# Reading a minibinder interface on Thioesterase-3

A tyrosine stands at the end of a strand in our target, Thioesterase-3 from Chitinibacteraceae. The site takes in that strand, with its mix of hydrophobic and charged side chains, and a neighbouring helix and loops. Facing it is a minibinder of 91 residues. All structures and changes in binding described here come from computation, with nothing measured in a laboratory.

Target sequence: MPFRTEIKVRGYHLDLYGHVNNARYLEFLEEARWGMMESHGDLEWFMQRQYALVVSRIDIRYKRPATMGDLLVVETRSGAMGERHVIVEQRIVRADNGKVVAEADVTVAVIHADVQGALPMQGDIAERFQLLAGE

Starting binder: SLELVERVGRFELSVEADRREAVIRAEYDGESILVVRMYPEMLRKNLDVFVRAFHKQARKLGLDMREAREVAARFKAEYGAFVRRVERRYG

Here is the predicted structure of the unmutated complex.
């Protein structure tokens, strides 16, 4: 079951055409990832071990506009896990009709100041992301 | 499909479009760091958004911002003509 973040569209989100500025969707996605990490205590867990999360790639598809007063739900879940990254899957839907506004795959790597490059998705790091997937 | 590509240093910015989809992509050292997919009719209004997101992503990754700004400037300079080509071919 994905983590859900509600966002109400306000006037300051809009572009000159009366639609949510597409850069705002990237901000909504980021807010939702923070919310997911905070709700499970994972942010604290990573910080205690001096791990940092880096977004190495964002792949976003814009499908439908959103306008003033829309209630959006950002659905966030941990998806496919590679050797040195995890794909966080996100979807923005309208709460009133479930129609998809945007979809994204966000590639996340774990780093540590004392280690060069992304850490392997093994051991406690992999287990932590598996808990976020709700297995 | 139609394509525009600009390269500076290790950066490549590209946009490719056909009748059904347009994809704007930023790569560094051959790896994508930002991919934005849309319907082709959205291309005209999405340049500035892409460039801002690209700069933000490049900065967060600690990449060469001088080269990032230069490749973006080249891409912006050619983008309008590219969009007109897409509109003529598929619009």
């Amino acid at each position: 079951m994905p983590f859900r973040t509600e966002i109400k569209v306000r006037g300051y989100h809009l572009d000159l055409y009366g639609h949510v500025n597409n850069a705002r969707y990237l901000e909504f996605l980021e807010e939702a990832r923070w919310g997911m990490m905070e709700s499970h205590g994972d942010l604290e867990w990573f910080m205690q071990r001096q791990y940092a999360l880096v977004v190495s790639r964002i792949d976003i598809r814009y499908k439908r506009p959103a306008t003033m007063g829309d209630l959006l739900v950002v659905e966030t879940r941990s998806g496919a896990m590679g050797e040195r990254h995890v794909i966080v899957e996100q979807r923005i839907v309208r709460a009133d009709n479930g129609k998809v506004v945007a979809e994204a795959d966000v590639t996340v790597a774990v780093i540590h100041a004392d280690v060069q490059g992304a850490l392997p998705m093994q051991g406690d790091i992999a287990e932590r992301f598996q808990l976020l997937a709700g297995e | 499909s139609l394509e525009l590509v600009e390269r500076v240093g290790r950066f490549e910015l590209s946009v490719e479009a056909d009748r059904r989809e347009a994809v704007i992509r930023a790569e560094y050292d051959g790896e994508s760091i930002l991919v934005v997919r849309m319907y082709p009719e959205m291309l005209r209004k999405n340049l500035d958004v892409f460039v801002r997101a690209f700069h933000k992503q490049a900065r967060k990754l600690g990449l060469d911002m001088r080269e990032a700004r230069e490749v973006a400037a080249r891409f912006k300079a050619e983008y309008g003509a590219f969009v007109r080509r897409v509109e003529r071919r598929y619009g």

The binder's fourth strand pairs with the target strand, using I33, V35 and R37 to make backbone hydrogen bonds to target I58, I60 and Y62. The binder's first helix lies alongside, reaching target residues that include Y17, N22, E30 and V55. Each trial makes a replacement in the template, meaning the best design so far, and is judged against it.

## Trial 1: R37K

A colleague thinks R37K makes the binder hold the target more poorly. Do you agree?

Result: Yes, predicted binding is far weaker. In the fourth strand, binder R37 forms a salt bridge with target D59 and rests against R61, despite the positive charges of target R57 and R61. Lysine keeps the charge, yet yields no reliable pose. Arginine's broad, flat guanidinium group may supply a geometry that lysine cannot. R37 stays.

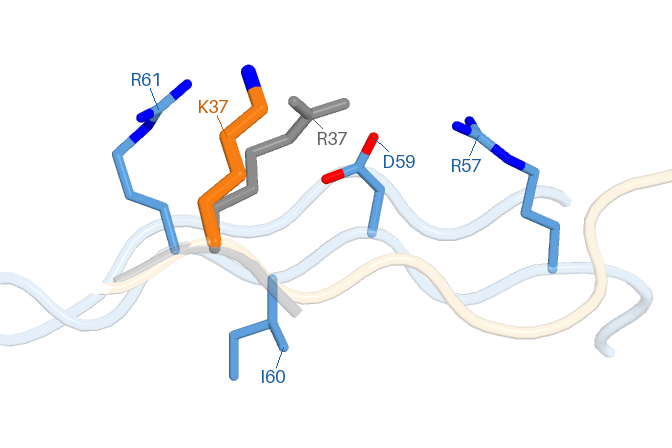
R37K laid onto the earlier design's pose, with the old side chain gray, the new one orange and target R57, D59, I60 and R61 blue. Only one of the repeated predictions is pictured each time, with dashes for its possible hydrogen bonds; a bond that most other predictions lack is treated as absent in the text.

## Trial 2: K60I

Would K60I leave the binder engaging the target any differently?

Result: Yes, it is predicted to bind more strongly. Binder K60, in the first helix, forms a salt bridge with target E30. Isoleucine gives that up and only grazes target V54 and V55. A nonpolar side chain may suit those valines better, though such light contact is an incomplete explanation. The K60I design becomes the template.

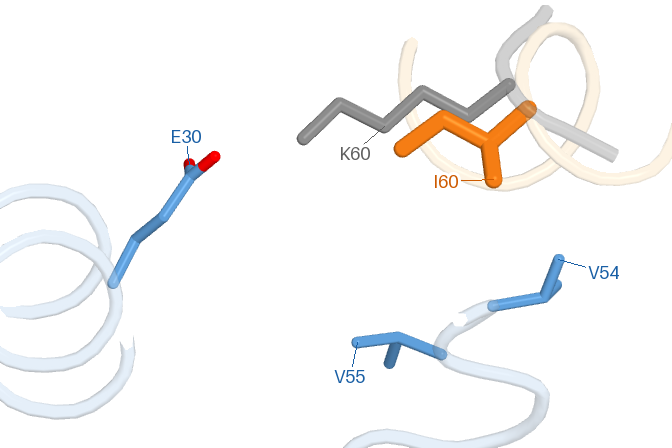
K60I with target E30, V54 and V55.

## Trial 3: K45R

Is K45R favourable or unfavourable for binding?

Result: Strongly unfavourable in the prediction. In this template, K45 on the binder's helix just brushes target H19 and N22. Arginine settles against target Y17, while binder N46 gains packing with target N22. These apparently useful contacts do not explain the loss. The template keeps K45.

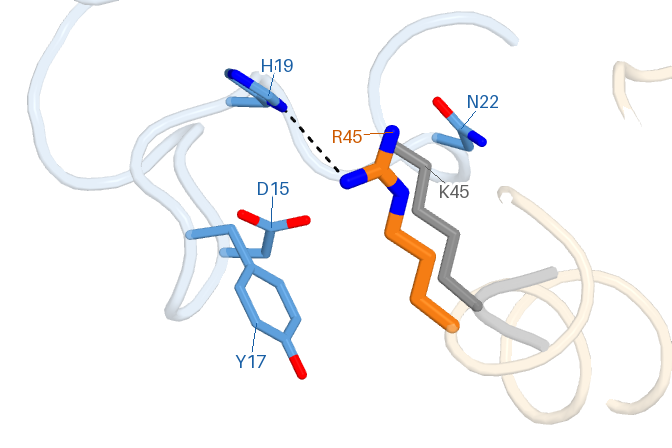
K45R with target D15, Y17, H19 and N22.

## Trial 4: R37K

After R37K in the template that now carries isoleucine at 60, how well does the binder bind?

Result: Much less well, by prediction. Binder R37 still bridges to target D59 and pairs with the backbone of target I60 and Y62, whereas the lysine variant again cannot be placed with confidence. The altered helix does not appear to make this arginine dispensable, and R37 remains.

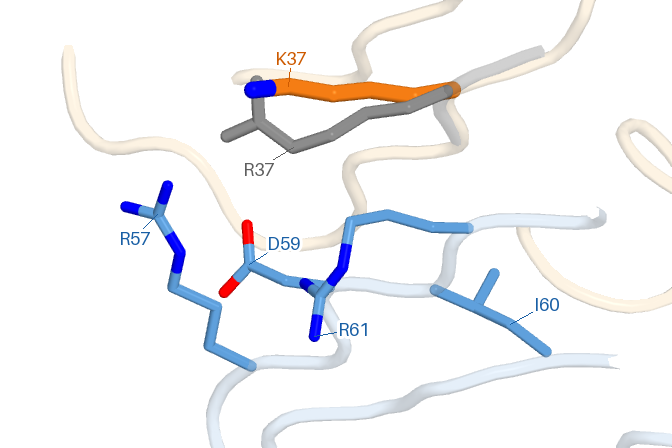
R37K with target R57, D59, I60 and R61.

## Trial 5: Q57W

Would the Q57W variant be preferred over the template for engaging the target?

Result: No, the template is predicted to bind far better and is kept. From the helix, binder Q57 hydrogen-bonds to the backbone of target V55. With tryptophan, no dependable binding arrangement emerges. Its large, rigid ring system plausibly cannot fit where a slender amide approaches the target's main chain.

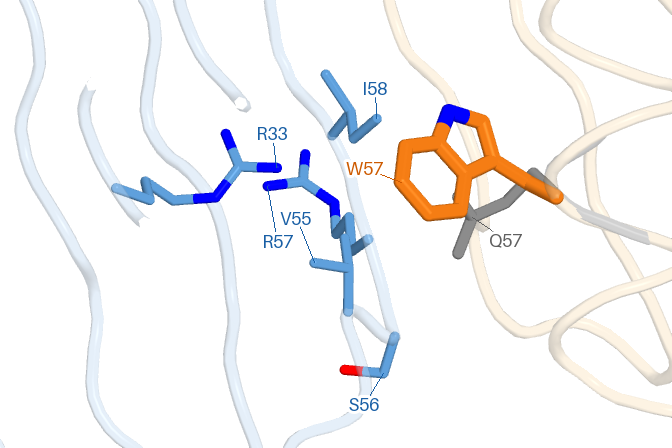
Q57W laid onto the earlier design's pose, with target R33, V55, S56, R57 and I58.

## Trial 6: R52K

Is R52K a gain-of-affinity replacement?

Result: No, predicted affinity is about the same. Binder position 52 belongs to the first helix, but neither arginine nor lysine makes lasting contact with the target from there. The exchange that is so costly at 37 passes almost unnoticed, so how conservative a replacement is depends on its setting. R52 stays.

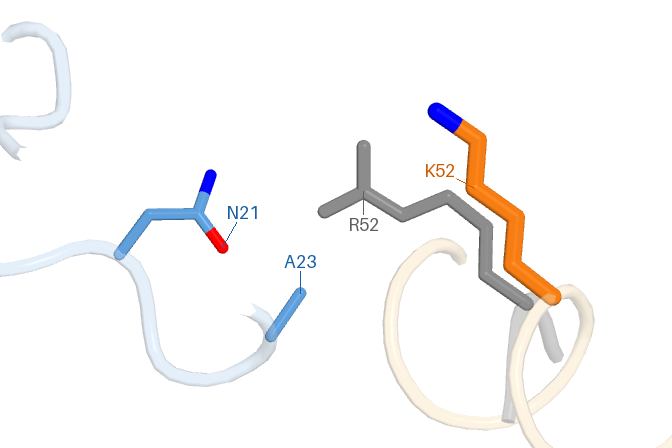
R52K with target N21 and A23.

## Trial 7: V36E

Your colleague expects the V36E variant to bind more poorly than the template. Is that so?

Result: No, it is predicted to bind more strongly. Binder V36, in the pairing strand, lies against target I60 and Y62. Glutamate preserves that packing and adds a hydrogen bond to Y62, the tyrosine at the strand's end. Elsewhere, binder M38 and M42 come to rest on that tyrosine, and binder K45 gains a salt bridge with target D15.

The longer side chain may help this end of the interface settle, so the gain need not come from the hydrogen bond itself. The template now carries K60I+V36E.

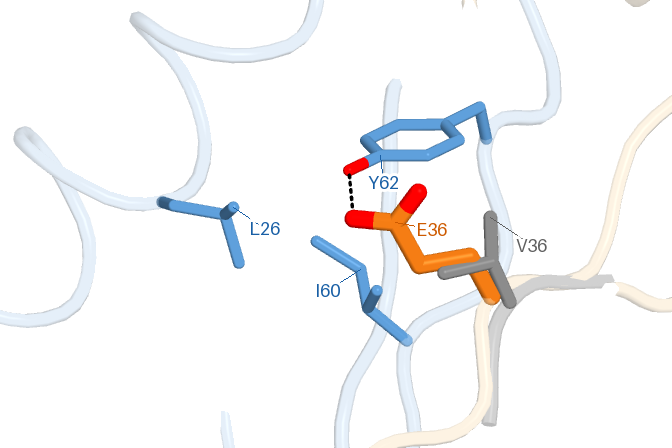
V36E with target L26, I60 and Y62.

## Trial 8: E36F

Would E36F make any difference to how the binder holds the target?

Result: Essentially none is predicted. Phenylalanine loses the hydrogen bond to target Y62, but still lies against target I60 and Y62 and also reaches L26. Packing between binder M38 and target Y62 disappears, as does that between binder K45 and target Y17. Added hydrophobic contact may offset these losses, which suggests that reach matters more here than charge. E36 is retained.

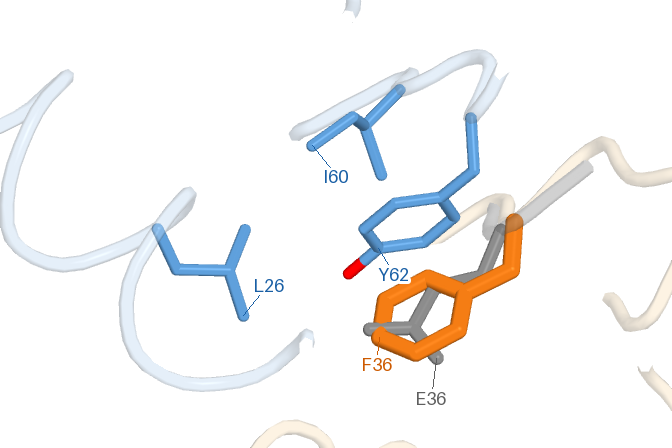
E36F with target L26, I60 and Y62.

## Trial 9: E21K

Would you call E21K favourable or unfavourable for binding?

Result: Unfavourable, by a large computed margin. E21 sits in a binder loop and, in this template, forms a salt bridge with target R61. Lysine makes no persistent contact, and a new hydrogen bond from binder S32 to target R57 does not compensate. Target R61 probably benefits from an acidic partner, especially with binder R37 so close. E21 stays.

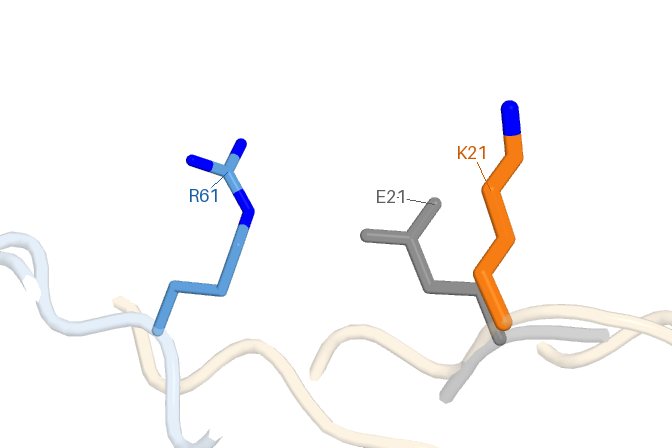
E21K with target R61.

## Trial 10: L61Y

With L61Y in place, how well does this binder bind?

Result: Far less well than before, according to the prediction. Binder L61, on the helix, leans against target S56. Tyrosine keeps that contact and adds a hydrogen bond to the S56 backbone, so the contacts alone do not account for the drop. The bulky ring may be hard to accommodate. The template keeps L61.

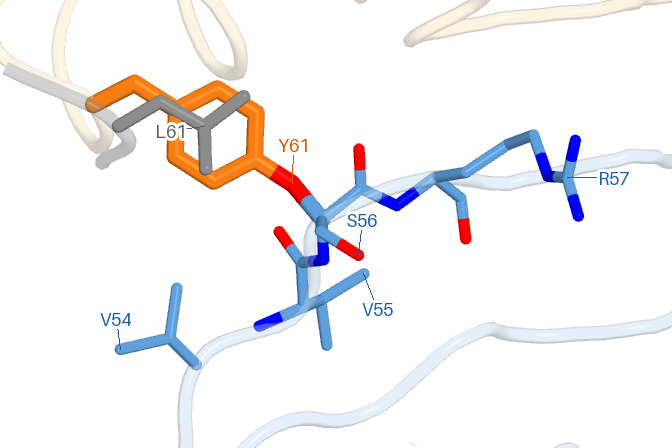
L61Y with target V54, V55, S56 and R57.

## Trial 11: R37E

Would you choose the R37E variant over the template for engaging the target?

Result: No, the template has much better modelled binding. Glutamate preserves the backbone hydrogen bonds to target I60 and Y62 and still touches R61. However, the salt bridge to target D59 is gone, along with the one between binder E21 and target R61. Strand pairing seems insufficient without the surrounding charge network. R37 is kept.

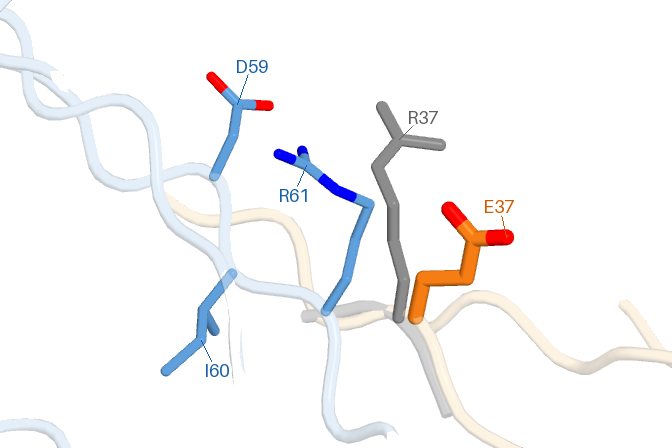
R37E with target D59, I60 and R61.

## Trial 12: L61N

Does L61N bring a gain in affinity?

Result: No, expected affinity hardly moves. Asparagine trades leucine's contact with target S56 for a hydrogen bond to the backbone of target V55, and binder Q57 gains packing against target I58. Taken with the tyrosine variant, this suggests that size matters more than polarity at binder position 61. Leucine stays.

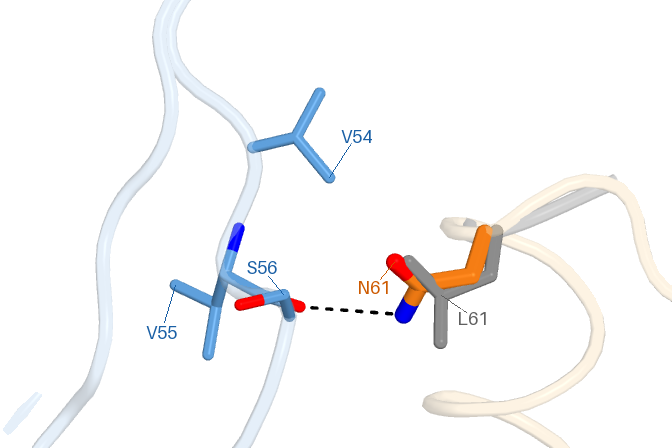
L61N with target V54, V55 and S56.

## Trial 13: N46Q

Is it true, as a colleague suspects, that N46Q weakens binding relative to the template?

Result: No, predicted binding is comparable. Binder N46 hydrogen-bonds from the helix to target N22, and glutamine, with the same amide on a longer stem, does likewise. Binder M38 loses its contact with target Y62 at no evident cost. The template retains N46.

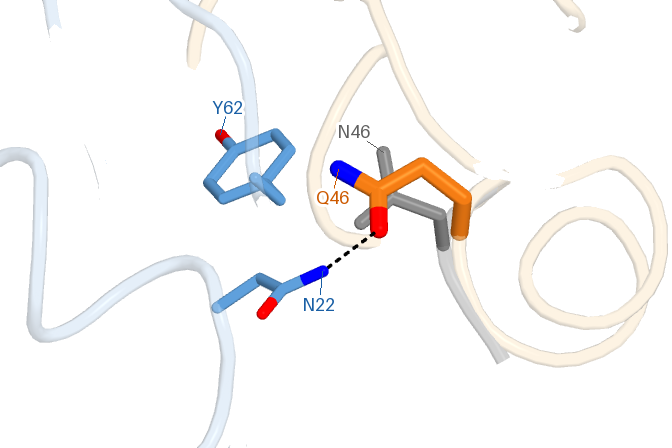
N46Q with target N22 and Y62.

## Trial 14: M42F

Would the M42F variant bind any differently from the template?

Result: Yes, it is predicted to bind more weakly. Binder M42, in the first helix, nestles against target Y62, whereas phenylalanine finds no stable contact. Aromatic rings can stack only if their positions allow it, and flexible methionine probably reaches the tyrosine more easily. M42 stays.

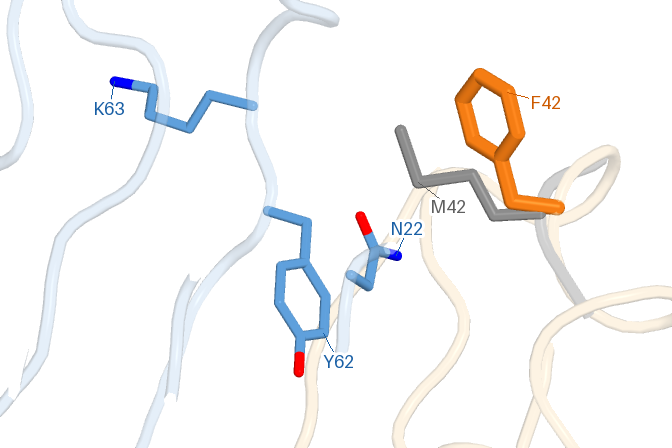
M42F with target N22, Y62 and K63.

## Trial 15: K45S

Is the effect of K45S on binding favourable or unfavourable?

Result: Neither; it looks neutral in the prediction. Binder K45 now forms a salt bridge with target D15 and lies against Y17, and the short serine gives up these contacts. They apparently contribute little overall. The earlier loss with arginine may therefore reflect something arginine introduces, rather than a need for lysine. The template is unchanged.

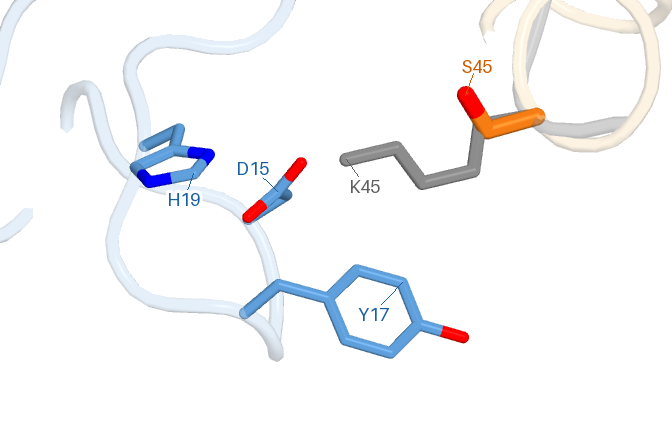
K45S with target D15, Y17 and H19.

## Trial 16: Q57W

Would Q57W be preferred now that the template carries K60I+V36E?

Result: No, computed binding is far better for the template. Binder Q57 still hydrogen-bonds to the backbone of target V55, and the tryptophan variant again lacks a trustworthy pose. Seeing this in another background supports the inference that the ring fits poorly here. Q57 remains.

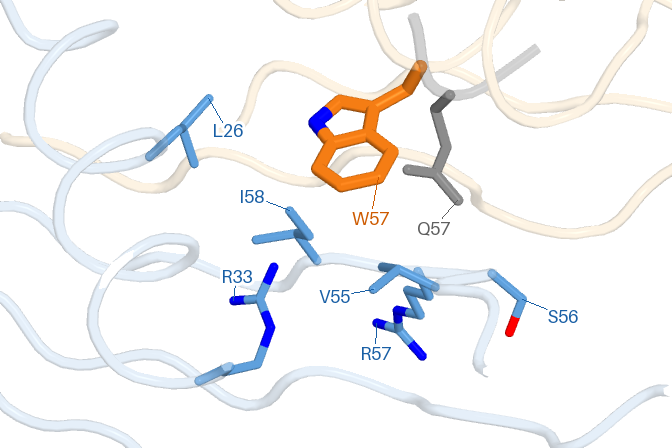
Q57W with target L26, R33, V55, S56, R57 and I58.

## Trial 17: S32E

Is S32E a replacement that raises affinity?

Result: No, modelled affinity is essentially unchanged. Binder S32, in the fourth strand, only skims target S56 and R57. Glutamate lies along R57 and forms a salt bridge with it, but also approaches the negative charge of target D59. Attraction and repulsion may roughly cancel, or this position may simply matter little. S32 stays.

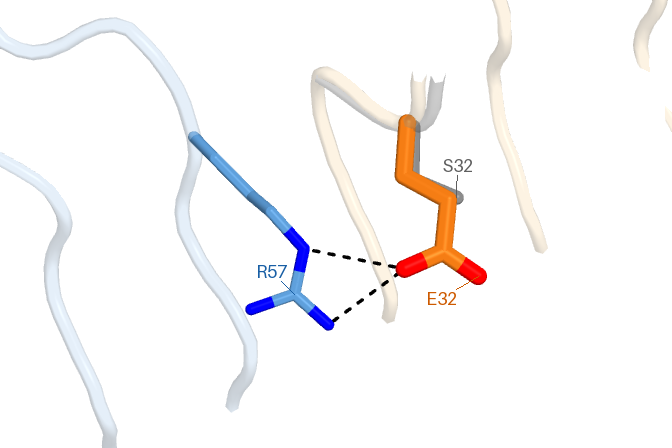
S32E with target R57.

## Trial 18: S32P

A colleague believes the S32P variant binds more poorly than the template. What is your opinion?

Result: The two are predicted to bind comparably. Proline rests against target R57, which serine scarcely reaches. Proline often disrupts strands because it lacks a backbone NH, but pairing with the target begins at binder I33, which may explain the tolerance. The template keeps serine.

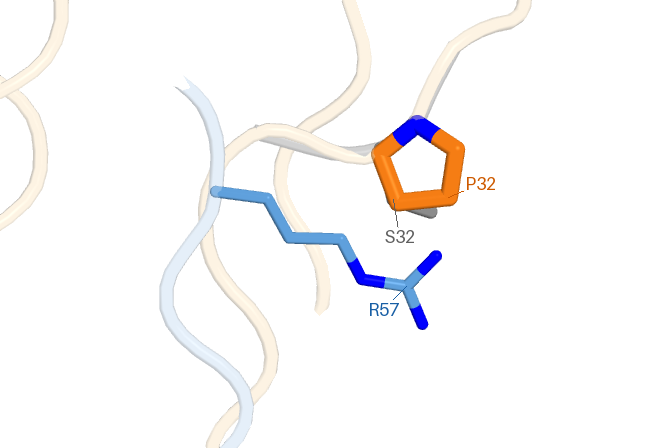
S32P with target R57.

## Trial 19: I60K

Would I60K, which restores the starting residue, change how the binder holds the target?

Result: Yes, predicted binding is weaker. Lysine regains the salt bridge with target E30 in place of isoleucine's light touch on target V54 and V55, while binder L61 loses its packing against target S56. Isoleucine may help seat this part of the helix, and its advantage holds with either valine or glutamate at binder position 36. It stays.

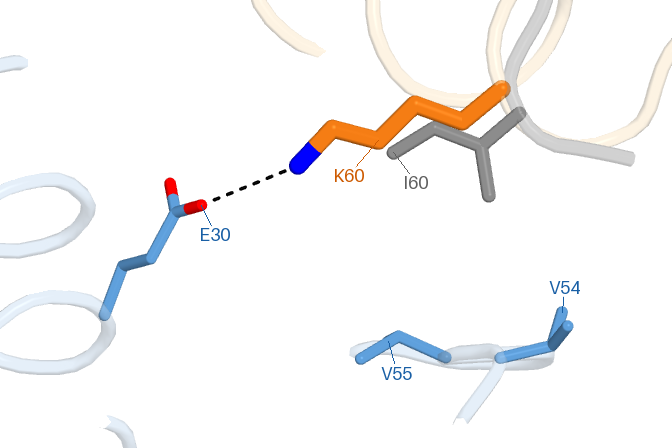
I60K with target E30, V54 and V55.

## The resulting design

The best design overall carries K60I+V36E. It is predicted to bind far better than the starting binder, and its interface is modelled with confidence.

Final binder: SLELVERVGRFELSVEADRREAVIRAEYDGESILVERMYPEMLRKNLDVFVRAFHKQARILGLDMREAREVAARFKAEYGAFVRRVERRYG

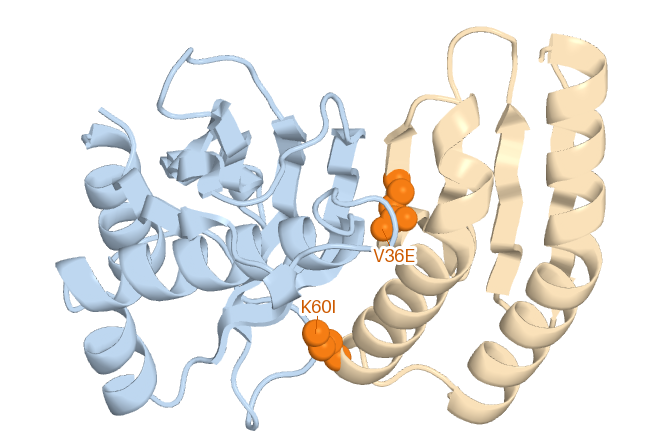
The whole final complex, with the target pale blue, the binder pale orange and the side chains changed by K60I+V36E as orange spheres.

## What this target wants from a binder

The predictions favour a binder strand paired with the backbone of target I58, I60 and Y62, supported by specific charges. They favour arginine at binder position 37, facing target D59, and glutamate at 21, facing target R61. Avoid lysine at either position, and glutamate at 37.

Around target Y62, they favour side chains that can reach the ring. At binder position 36, glutamate improves on valine and phenylalanine does about as well as glutamate. At 42, flexible methionine is preferred to phenylalanine.

Where the binder's helix meets target V54 to S56, they favour glutamine at 57, isoleucine over lysine at 60, and a medium-sized leucine or asparagine at 61. Avoid tryptophan at 57 and tyrosine at 61. Binder positions 32, 46 and 52 tolerate the replacements tried, while 45 accepts serine but fares poorly with arginine. An added salt bridge or hydrogen bond is not, on its own, a reason to expect stronger binding to this target.